The site on this target, a LysM peptidoglycan-binding domain-containing protein from Mordavella massiliensis, poses a problem of mixed chemistry. Acidic side chains sit beside nonpolar ones along a helix, with more carboxylates in the neighboring loops. A nanobody has to cover the nonpolar surface while compensating any charges it takes out of water. All structures and binding outcomes here are computational estimates, and none has been measured.

Target sequence: MIESSQSVQAQDPDTAAGTQKFYKSIEIGSGDTLWDLAESYTEGTDISIQEYVCDLMDINQLENDLIHEGQYLTVVYYR

Starting nanobody: EVQLVESGGGVVQPGGSLRLSCVASRIPVSTLLVAWYRQTPGNQRDWLATISPRGVTLYADSVKGRFTVSRDNAKNTVYLQMNSLRPEDTALYYCRDSYRGYWGQGTLVTVSS

Computed backbone of the complex, before any changes:
Amino acid sequence: MIESSQSVQAQDPDTAAGTQKFYKSIEIGSGDTLWDLAESYTEGTDISIQEYVCDLMDINQLENDLIHEGQYLTVVYYR
Amino acid sequence: EVQLVESGGGVVQPGGSLRLSCVASRIPVSTLLVAWYRQTPGNQRDWLATISPRGVTLYADSVKGRFTVSRDNAKNTVYLQMNSLRPEDTALYYCRDSYRGYWGQGTLVTVSS
Repeated sequence: MIESSQSVQAQDPDTAAGTQKFYKSIEIGSGDTLWDLAESYTEGTDISIQEYVCDLMDINQLENDLIHEGQYLTVVYYR
Repeated sequence: EVQLVESGGGVVQPGGSLRLSCVASRIPVSTLLVAWYRQTPGNQRDWLATISPRGVTLYADSVKGRFTVSRDNAKNTVYLQMNSLRPEDTALYYCRDSYRGYWGQGTLVTVSS
């Protein structure tokens, strides 16, 4: 599975001190799922895969957990 | 500091209903990614449901159709409505601020005949 990405970083001002949200845009590859992305983006963090999927659906205004090859998706990571 | 306080646990018969509350302090609940978990003795905490700042919800298959998560911003509270309760729903229930990793203290639900 091959992902390509375009990065747009933004800082969420509502995040508490010591935790910051950052955003980037990626293009969805063949066979990608929100759950696969969540597994990748939550490694080494306290947020669970399920919580992260919910956050992505919120950010991207998705009505279900389906995503499609060629779609651009905003993903979040925490520092 | 952000605090989450669960309440509403108790004893209920199989088939019954119960509504849990998770009250947030010091931060608007509408800015939180709030998750409900439960834990039985000797096991890891199991994820049940999540509600996002814009109100997106996601449920574990084991509770889908029986449990509903909701939020009342005026009361700074997230609810877990539990219907059609079964003995296997007996557990200590937690709410969690997923962004910050904070857990509440838990509220006990016992489903017994």

Residues are numbered sequentially along each chain, without an antibody numbering scheme. In the starting model, the binder's CDR2 lies over the target's Cys54, Met57 and Asp58. The target's Glu51 is surrounded by the binder's Leu33 and Ala35 from CDR1, Tyr37 from the framework, and Arg96 and Ser98 from CDR3.

## Round 1: R54E

R54E, in CDR2, is strongly disfavored by the calculation. The binder's Arg54 forms a salt bridge with the target's Asp58, packs against it and shares hydrogen bonds with it that involve both backbones. With glutamate, no reliable complex emerges. Facing one carboxylate with another is a plausible cause, though losing the arginine's shape may matter too. The starting design stays.

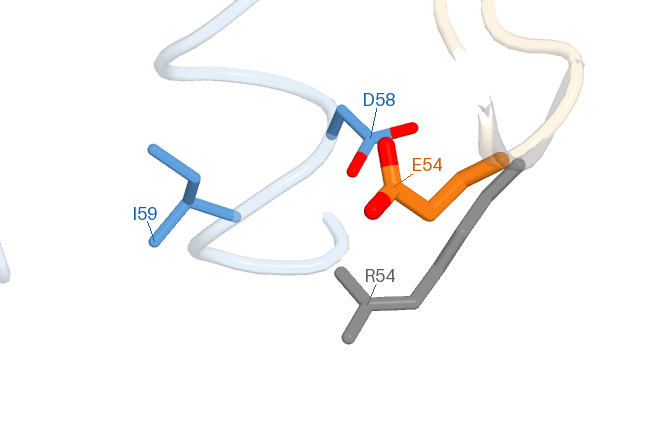
R54E laid onto the earlier pose near the target's Asp58 and Ile59, with the old side chain gray, the new one orange and target residues blue. The close-ups each come from a single predicted structure, whose polar contacts are dashed; some don't hold up in repeat predictions, and the text doesn't count them.

## Round 2: S98A

With S98A, in CDR3, predicted affinity is much higher. Serine hydrogen-bonds to the target's Glu51; alanine gives up that bond, still packs on Glu51 and also contacts the target's Ile47. Glu51 already has polar partners in the binder's Tyr37 and Arg96, so the hydroxyl may be dispensable, while a plain methyl group better suits the neighboring isoleucine. Ala98 is carried forward.

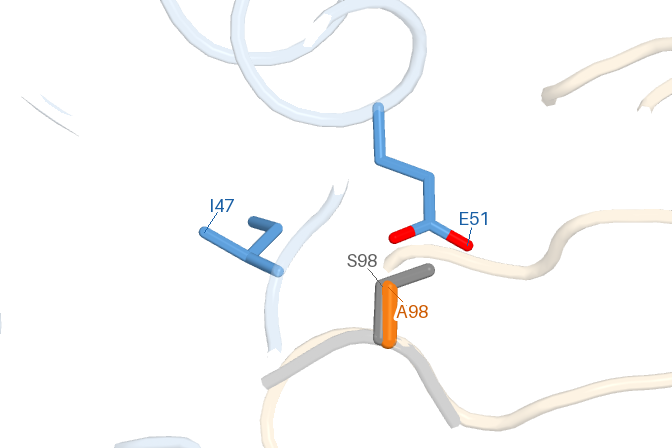
S98A beside the target's Ile47 and Glu51.

## Round 3: Y99D+G101N

The CDR3 pair Y99D+G101N is predicted to be advantageous. Tyr99 packs on and hydrogen-bonds to the target's Asp55. Asp99 instead forms a salt bridge with the target's Lys21 and a hydrogen bond with its Tyr78, both on strands, although it remains close to the like charge of Asp55. Where Gly101 only grazes the target's Asp46, Asn101 packs and hydrogen-bonds there.

Elsewhere, the binder's Arg100 gains contact with the target's Asp14, and the binder's Leu58 exchanges the target's Trp35 for Met57. This round cannot apportion credit between the edits, and both join the best design so far.

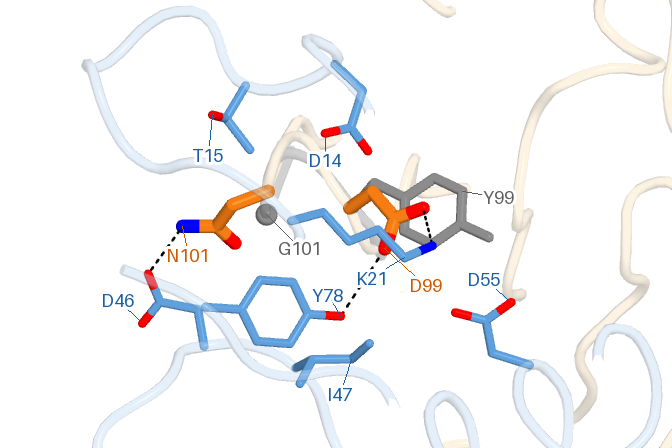
Y99D+G101N among the target's Asp14, Thr15, Lys21, Asp46, Ile47, Asp55 and Tyr78.

## Round 4: D99Y

Restoring the tyrosine with D99Y lowers predicted affinity. Tyr99 packs on the target's Lys21 and Asp55 and regains its hydrogen bond to Asp55, but the salt bridge and the bond to Tyr78 disappear. The binder's Leu33 also loses the target's Cys54, and Ala98 loses Ile47. Because Asn101 is still present, this comparison isolates a contribution from Asp99, whose pairing with Lys21 and Tyr78 appears to outweigh the nearby negative charge. Asp99 is retained.

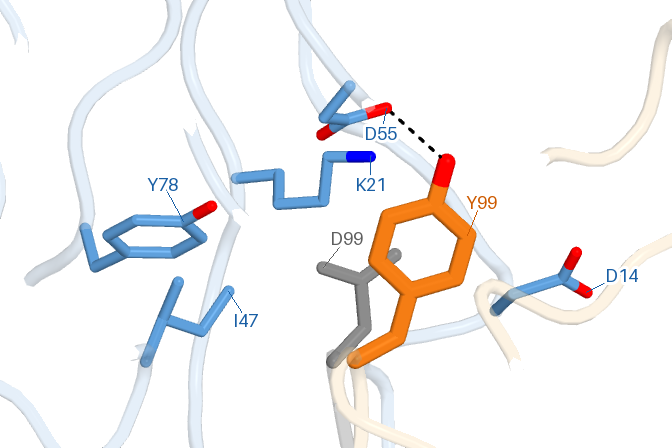
D99Y with the target's Asp14, Lys21, Ile47, Asp55 and Tyr78.

## Round 5: L33F

L33F, in CDR1, is predicted to be severely damaging. Leucine rests against the target helix at Glu51, Cys54 and Asp55, whereas the phenylalanine variant has no dependable binding pose. Both side chains are hydrophobic, so shape is the likelier issue: a rigid ring may not fit this central spot. Leu33 remains.

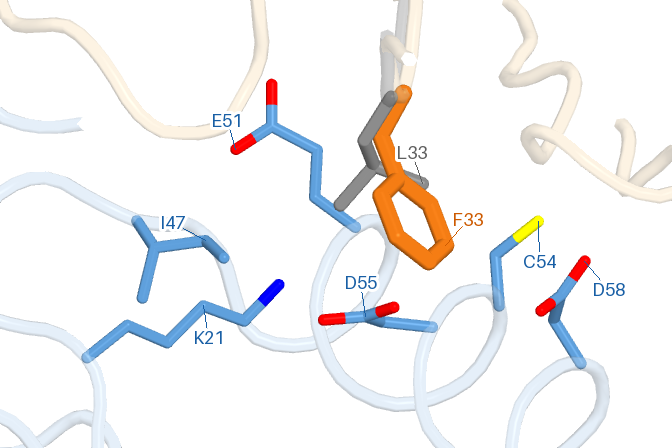
L33F overlaid on the earlier pose, with the target's Lys21, Ile47, Glu51, Cys54, Asp55 and Asp58.

## Round 6: R54I

The calculation heavily disfavors R54I. In the best design so far, the binder's Arg54 hydrogen-bonds with the target's Asp58 and packs on both Asp58 and Gln61. The isoleucine variant cannot be placed with confidence. Since isoleucine is neutral, repulsion cannot be the whole explanation at this position; arginine's reach and hydrogen-bond donors probably count. The edit is dropped.

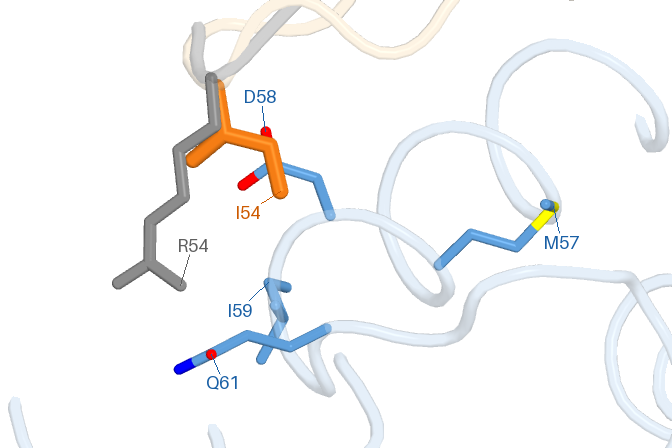
R54I on the earlier pose, near the target's Met57, Asp58, Ile59 and Gln61.

## Round 7: S52L

Predicted affinity is far lower with S52L, also in CDR2. The binder's Ser52 sits against the target's Asp58 and hydrogen-bonds to it, and with leucine the model finds no convincing arrangement. Leucine would both remove a partner from the carboxylate and crowd it with nonpolar bulk, and either could explain the result. Ser52 stays.

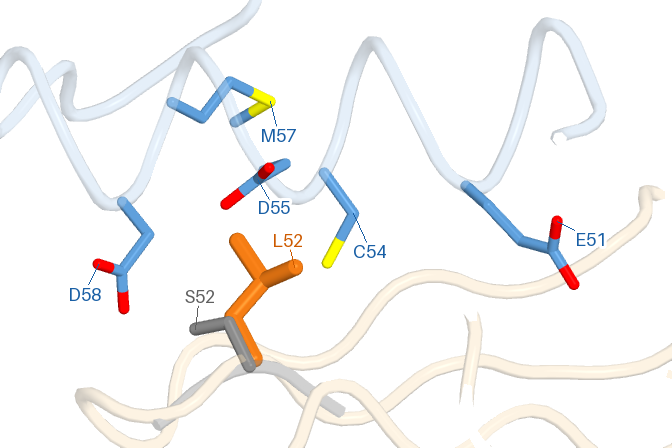
S52L superimposed on the earlier pose, with the target's Glu51, Cys54, Asp55, Met57 and Asp58.

## Round 8: G55H

G55H is predicted to be tolerated, with essentially no change. Glycine and histidine at this CDR2 position both merely brush the target's Asp58, suggesting that the added ring lies outside the interface. The binder's Arg54 gains a salt bridge to Asp58, while its Leu58 and Ala98 lose the target's Met57 and Ile47, respectively. With no net benefit, Gly55 is kept.

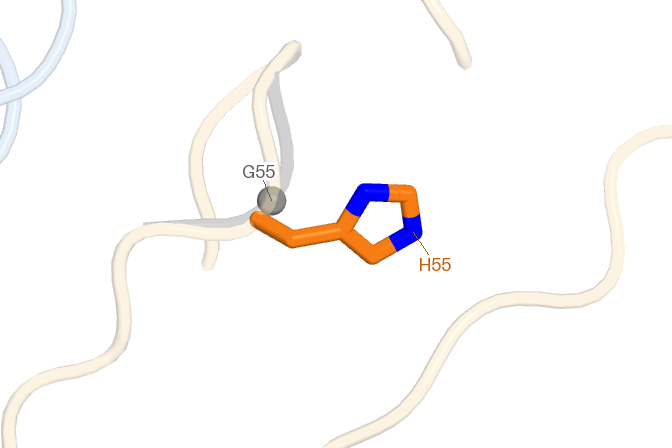
G55H, with no target residue close enough to be drawn.

## Round 9: R54H+L58Y

Together, the CDR2 edits R54H+L58Y are predicted to be highly damaging. They replace the arginine on the target's Asp58 and Gln61, and the leucine covering its Val53, Cys54 and Met57. No trustworthy pose results. Histidine lacks arginine's reach, and tyrosine may be too large for the nonpolar patch, but their effects cannot be separated. Neither is adopted.

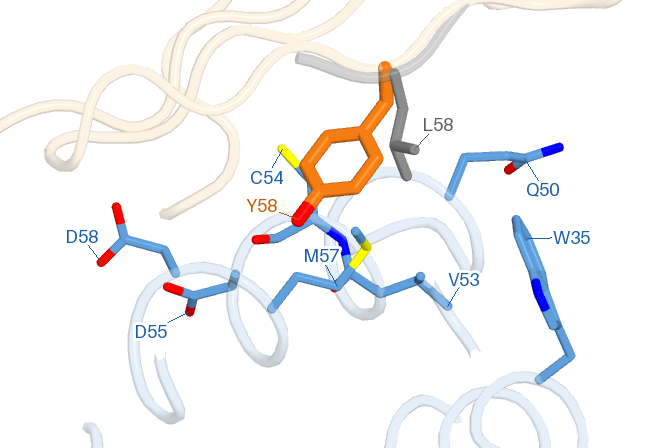
L58Y laid onto the earlier pose, with the target's Trp35, Gln50, Val53, Cys54, Asp55, Met57 and Asp58.

## Round 10: L58V+R100G

L58V+R100G gives much lower predicted affinity. Before the edits, the binder's Leu58 packs on the target's Val53, Cys54 and Met57, while Arg100 in CDR3 packs on the target's Asp14 and hydrogen-bonds to its backbone. Afterward, the placement of the binder is uncertain. Valine may fall short of the helix, and glycine removes the side chain altogether; either or both could be responsible. The pair is discarded.

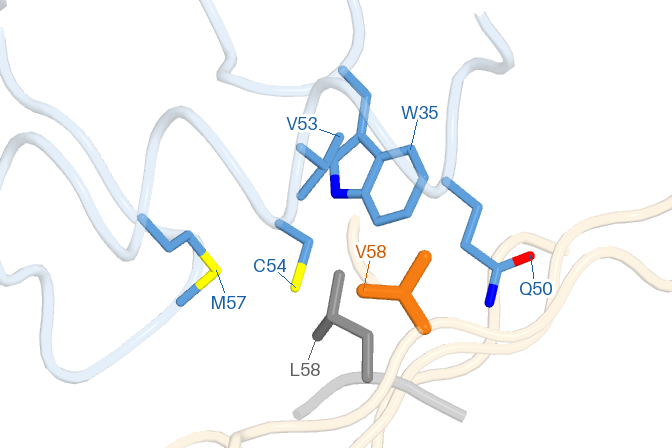
L58V with the target's Trp35, Gln50, Val53, Cys54 and Met57.

## Round 11: V56S+A98S

The combination V56S+A98S is sharply disfavored by the calculation. The binder's Val56, in CDR2, packs on the target's Cys54, Met57 and Asp58, and Ala98 packs on Ile47 and Glu51. The double serine variant yields no well-defined complex. Both edits put a hydroxyl at a packing contact, but round 2 already favors alanine over serine at 98, so the cost of V56S itself is unknown. Both are left behind.

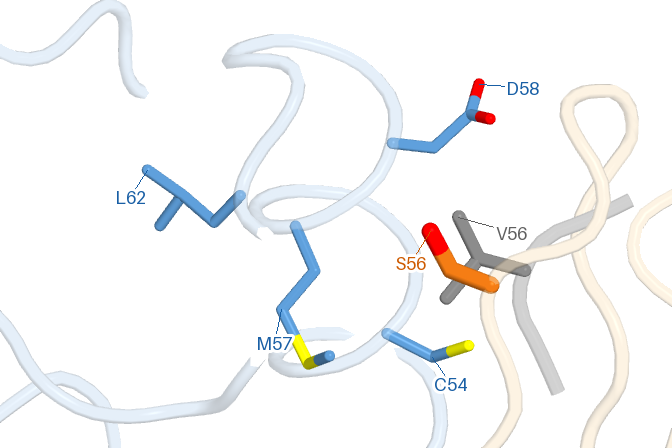
V56S near the target's Cys54, Met57, Asp58 and Leu62.

## Round 12: V56M

V56M leaves predicted affinity about the same. Methionine covers the same target residues as valine, Cys54, Met57 and Asp58, although the binder's Leu33 loses its contact with Cys54. The position seems to have room for a longer, flexible nonpolar side chain, without rewarding the extra length. Val56 stays in the best design so far.

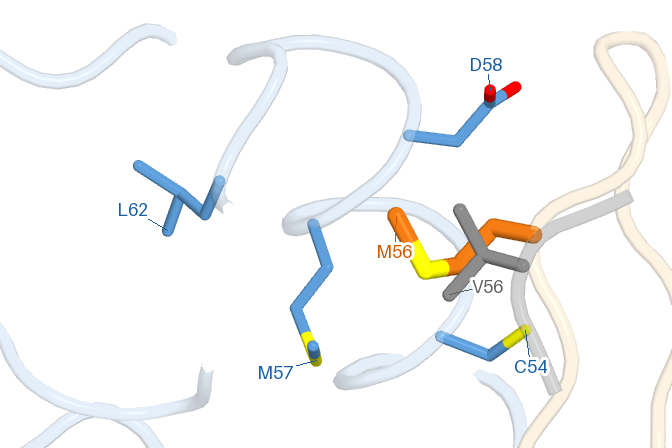
V56M near the target's Cys54, Met57, Asp58 and Leu62.

## Round 13: R100K

For R100K, the calculation gives a steep drop in affinity. Arginine packs on the target's Asp14 and hydrogen-bonds to its backbone, while lysine makes no persistent contact with the target. The binder's Arg96 also loses its bond to the target's Asp46 backbone, and its Leu58 and Ala98 lose Met57 and Ile47. Positive charge alone appears insufficient; the flat guanidinium group may be what holds this loop. Arg100 is kept.

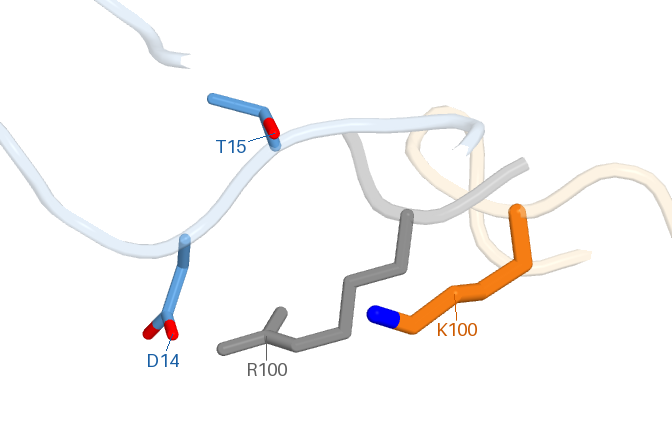
R100K beside the target's Asp14 and Thr15.

## Round 14: T50Y

T50Y, in CDR2, is predicted to do major damage. The binder's Thr50 packs directly on the target's Cys54, and the tyrosine variant has no credible docked pose. The binder's Leu33, Val56 and Leu58 already gather around that cysteine, so there is probably little room for a ring. Thr50 remains.

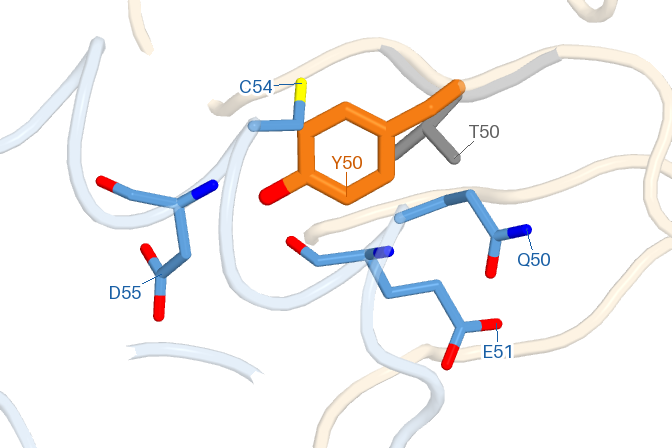
T50Y placed on the earlier pose, with the target's Gln50, Glu51, Cys54 and Asp55.

## Round 15: R100E+N101H

With R100E+N101H, predicted affinity falls substantially. Glu100 makes no lasting contact where arginine held the target's Asp14. His101 gives up asparagine's hydrogen bond to the target's Asp46, instead packing on Ala17 and bonding to the Thr19 backbone. The binder's Leu58 and Ala98 again lose the target's Met57 and Ile47. The new contacts evidently do not compensate, but the loss cannot be assigned to either edit alone. Neither is carried forward.

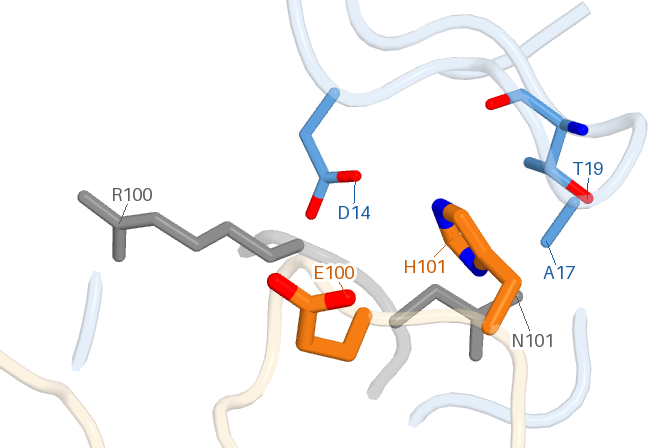
R100E+N101H, with the old binder laid onto the new pose, near the target's Asp14, Ala17 and Thr19.

## Round 16: R100Y

R100Y is strongly disfavored in the prediction. Tyrosine only skims the target's Thr15 and Ala16, and arginine's hold on Asp14 is gone. The binder's Arg54 gains a salt bridge to the target's Asp58, while Leu58 and Ala98 lose Met57 and Ile47. Round 8 shows these same side effects at no cost, which points to the Asp14 contact as the important loss. Arg100 stays.

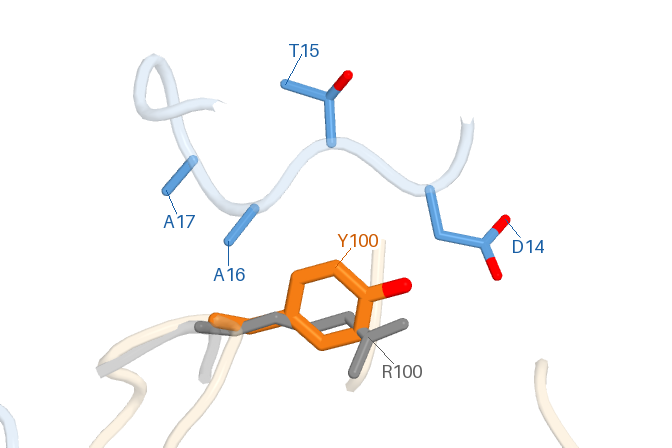
R100Y with the target's Asp14, Thr15, Ala16 and Ala17.

## The final design and what the target wants

The best design overall comes from round 3 and carries S98A+Y99D+G101N. Its modelled interface is confident, and its predicted affinity is much higher than that of the start.

Final nanobody: EVQLVESGGGVVQPGGSLRLSCVASRIPVSTLLVAWYRQTPGNQRDWLATISPRGVTLYADSVKGRFTVSRDNAKNTVYLQMNSLRPEDTALYYCRDADRNYWGQGTLVTVSS

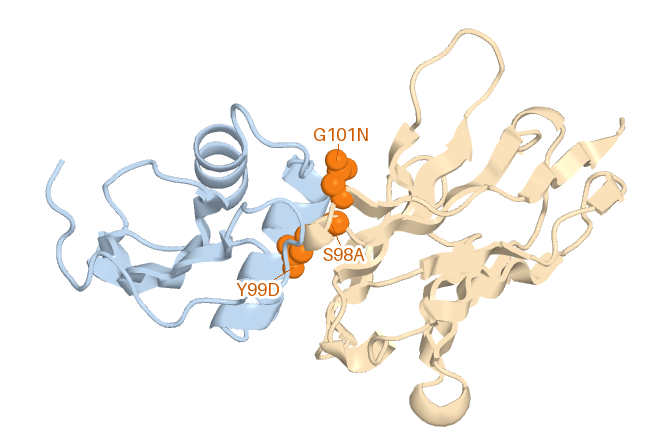
The final complex, target pale blue and binder pale orange, with side chains that differ from the start as orange spheres.

Along the target helix, the predictions favor closely fitted side chains around Cys54: the binder's Leu33, Thr50 and Leu58, with valine or methionine at 56. Leu58 is changed only alongside other edits, so its case is less certain. At the target's Asp58, they favor the binder's small, polar Ser52 and long Arg54. The binder's Tyr37 and Arg96 pair with the target's Glu51 in the model, though neither is tested.

In CDR3, the predictions favor alanine at 98 against the target's Ile47, aspartate at 99 toward Lys21 and Tyr78, and arginine at 100 on Asp14. Asn101 supplies a hydrogen bond to the target's Asp46, but its separate value is unresolved. The calculations argue against aromatic rings at binder positions 33 and 50, nonpolar bulk at 52, a return to serine at 98 or tyrosine at 99, and replacing Arg54 or Arg100, even with lysine in the latter case.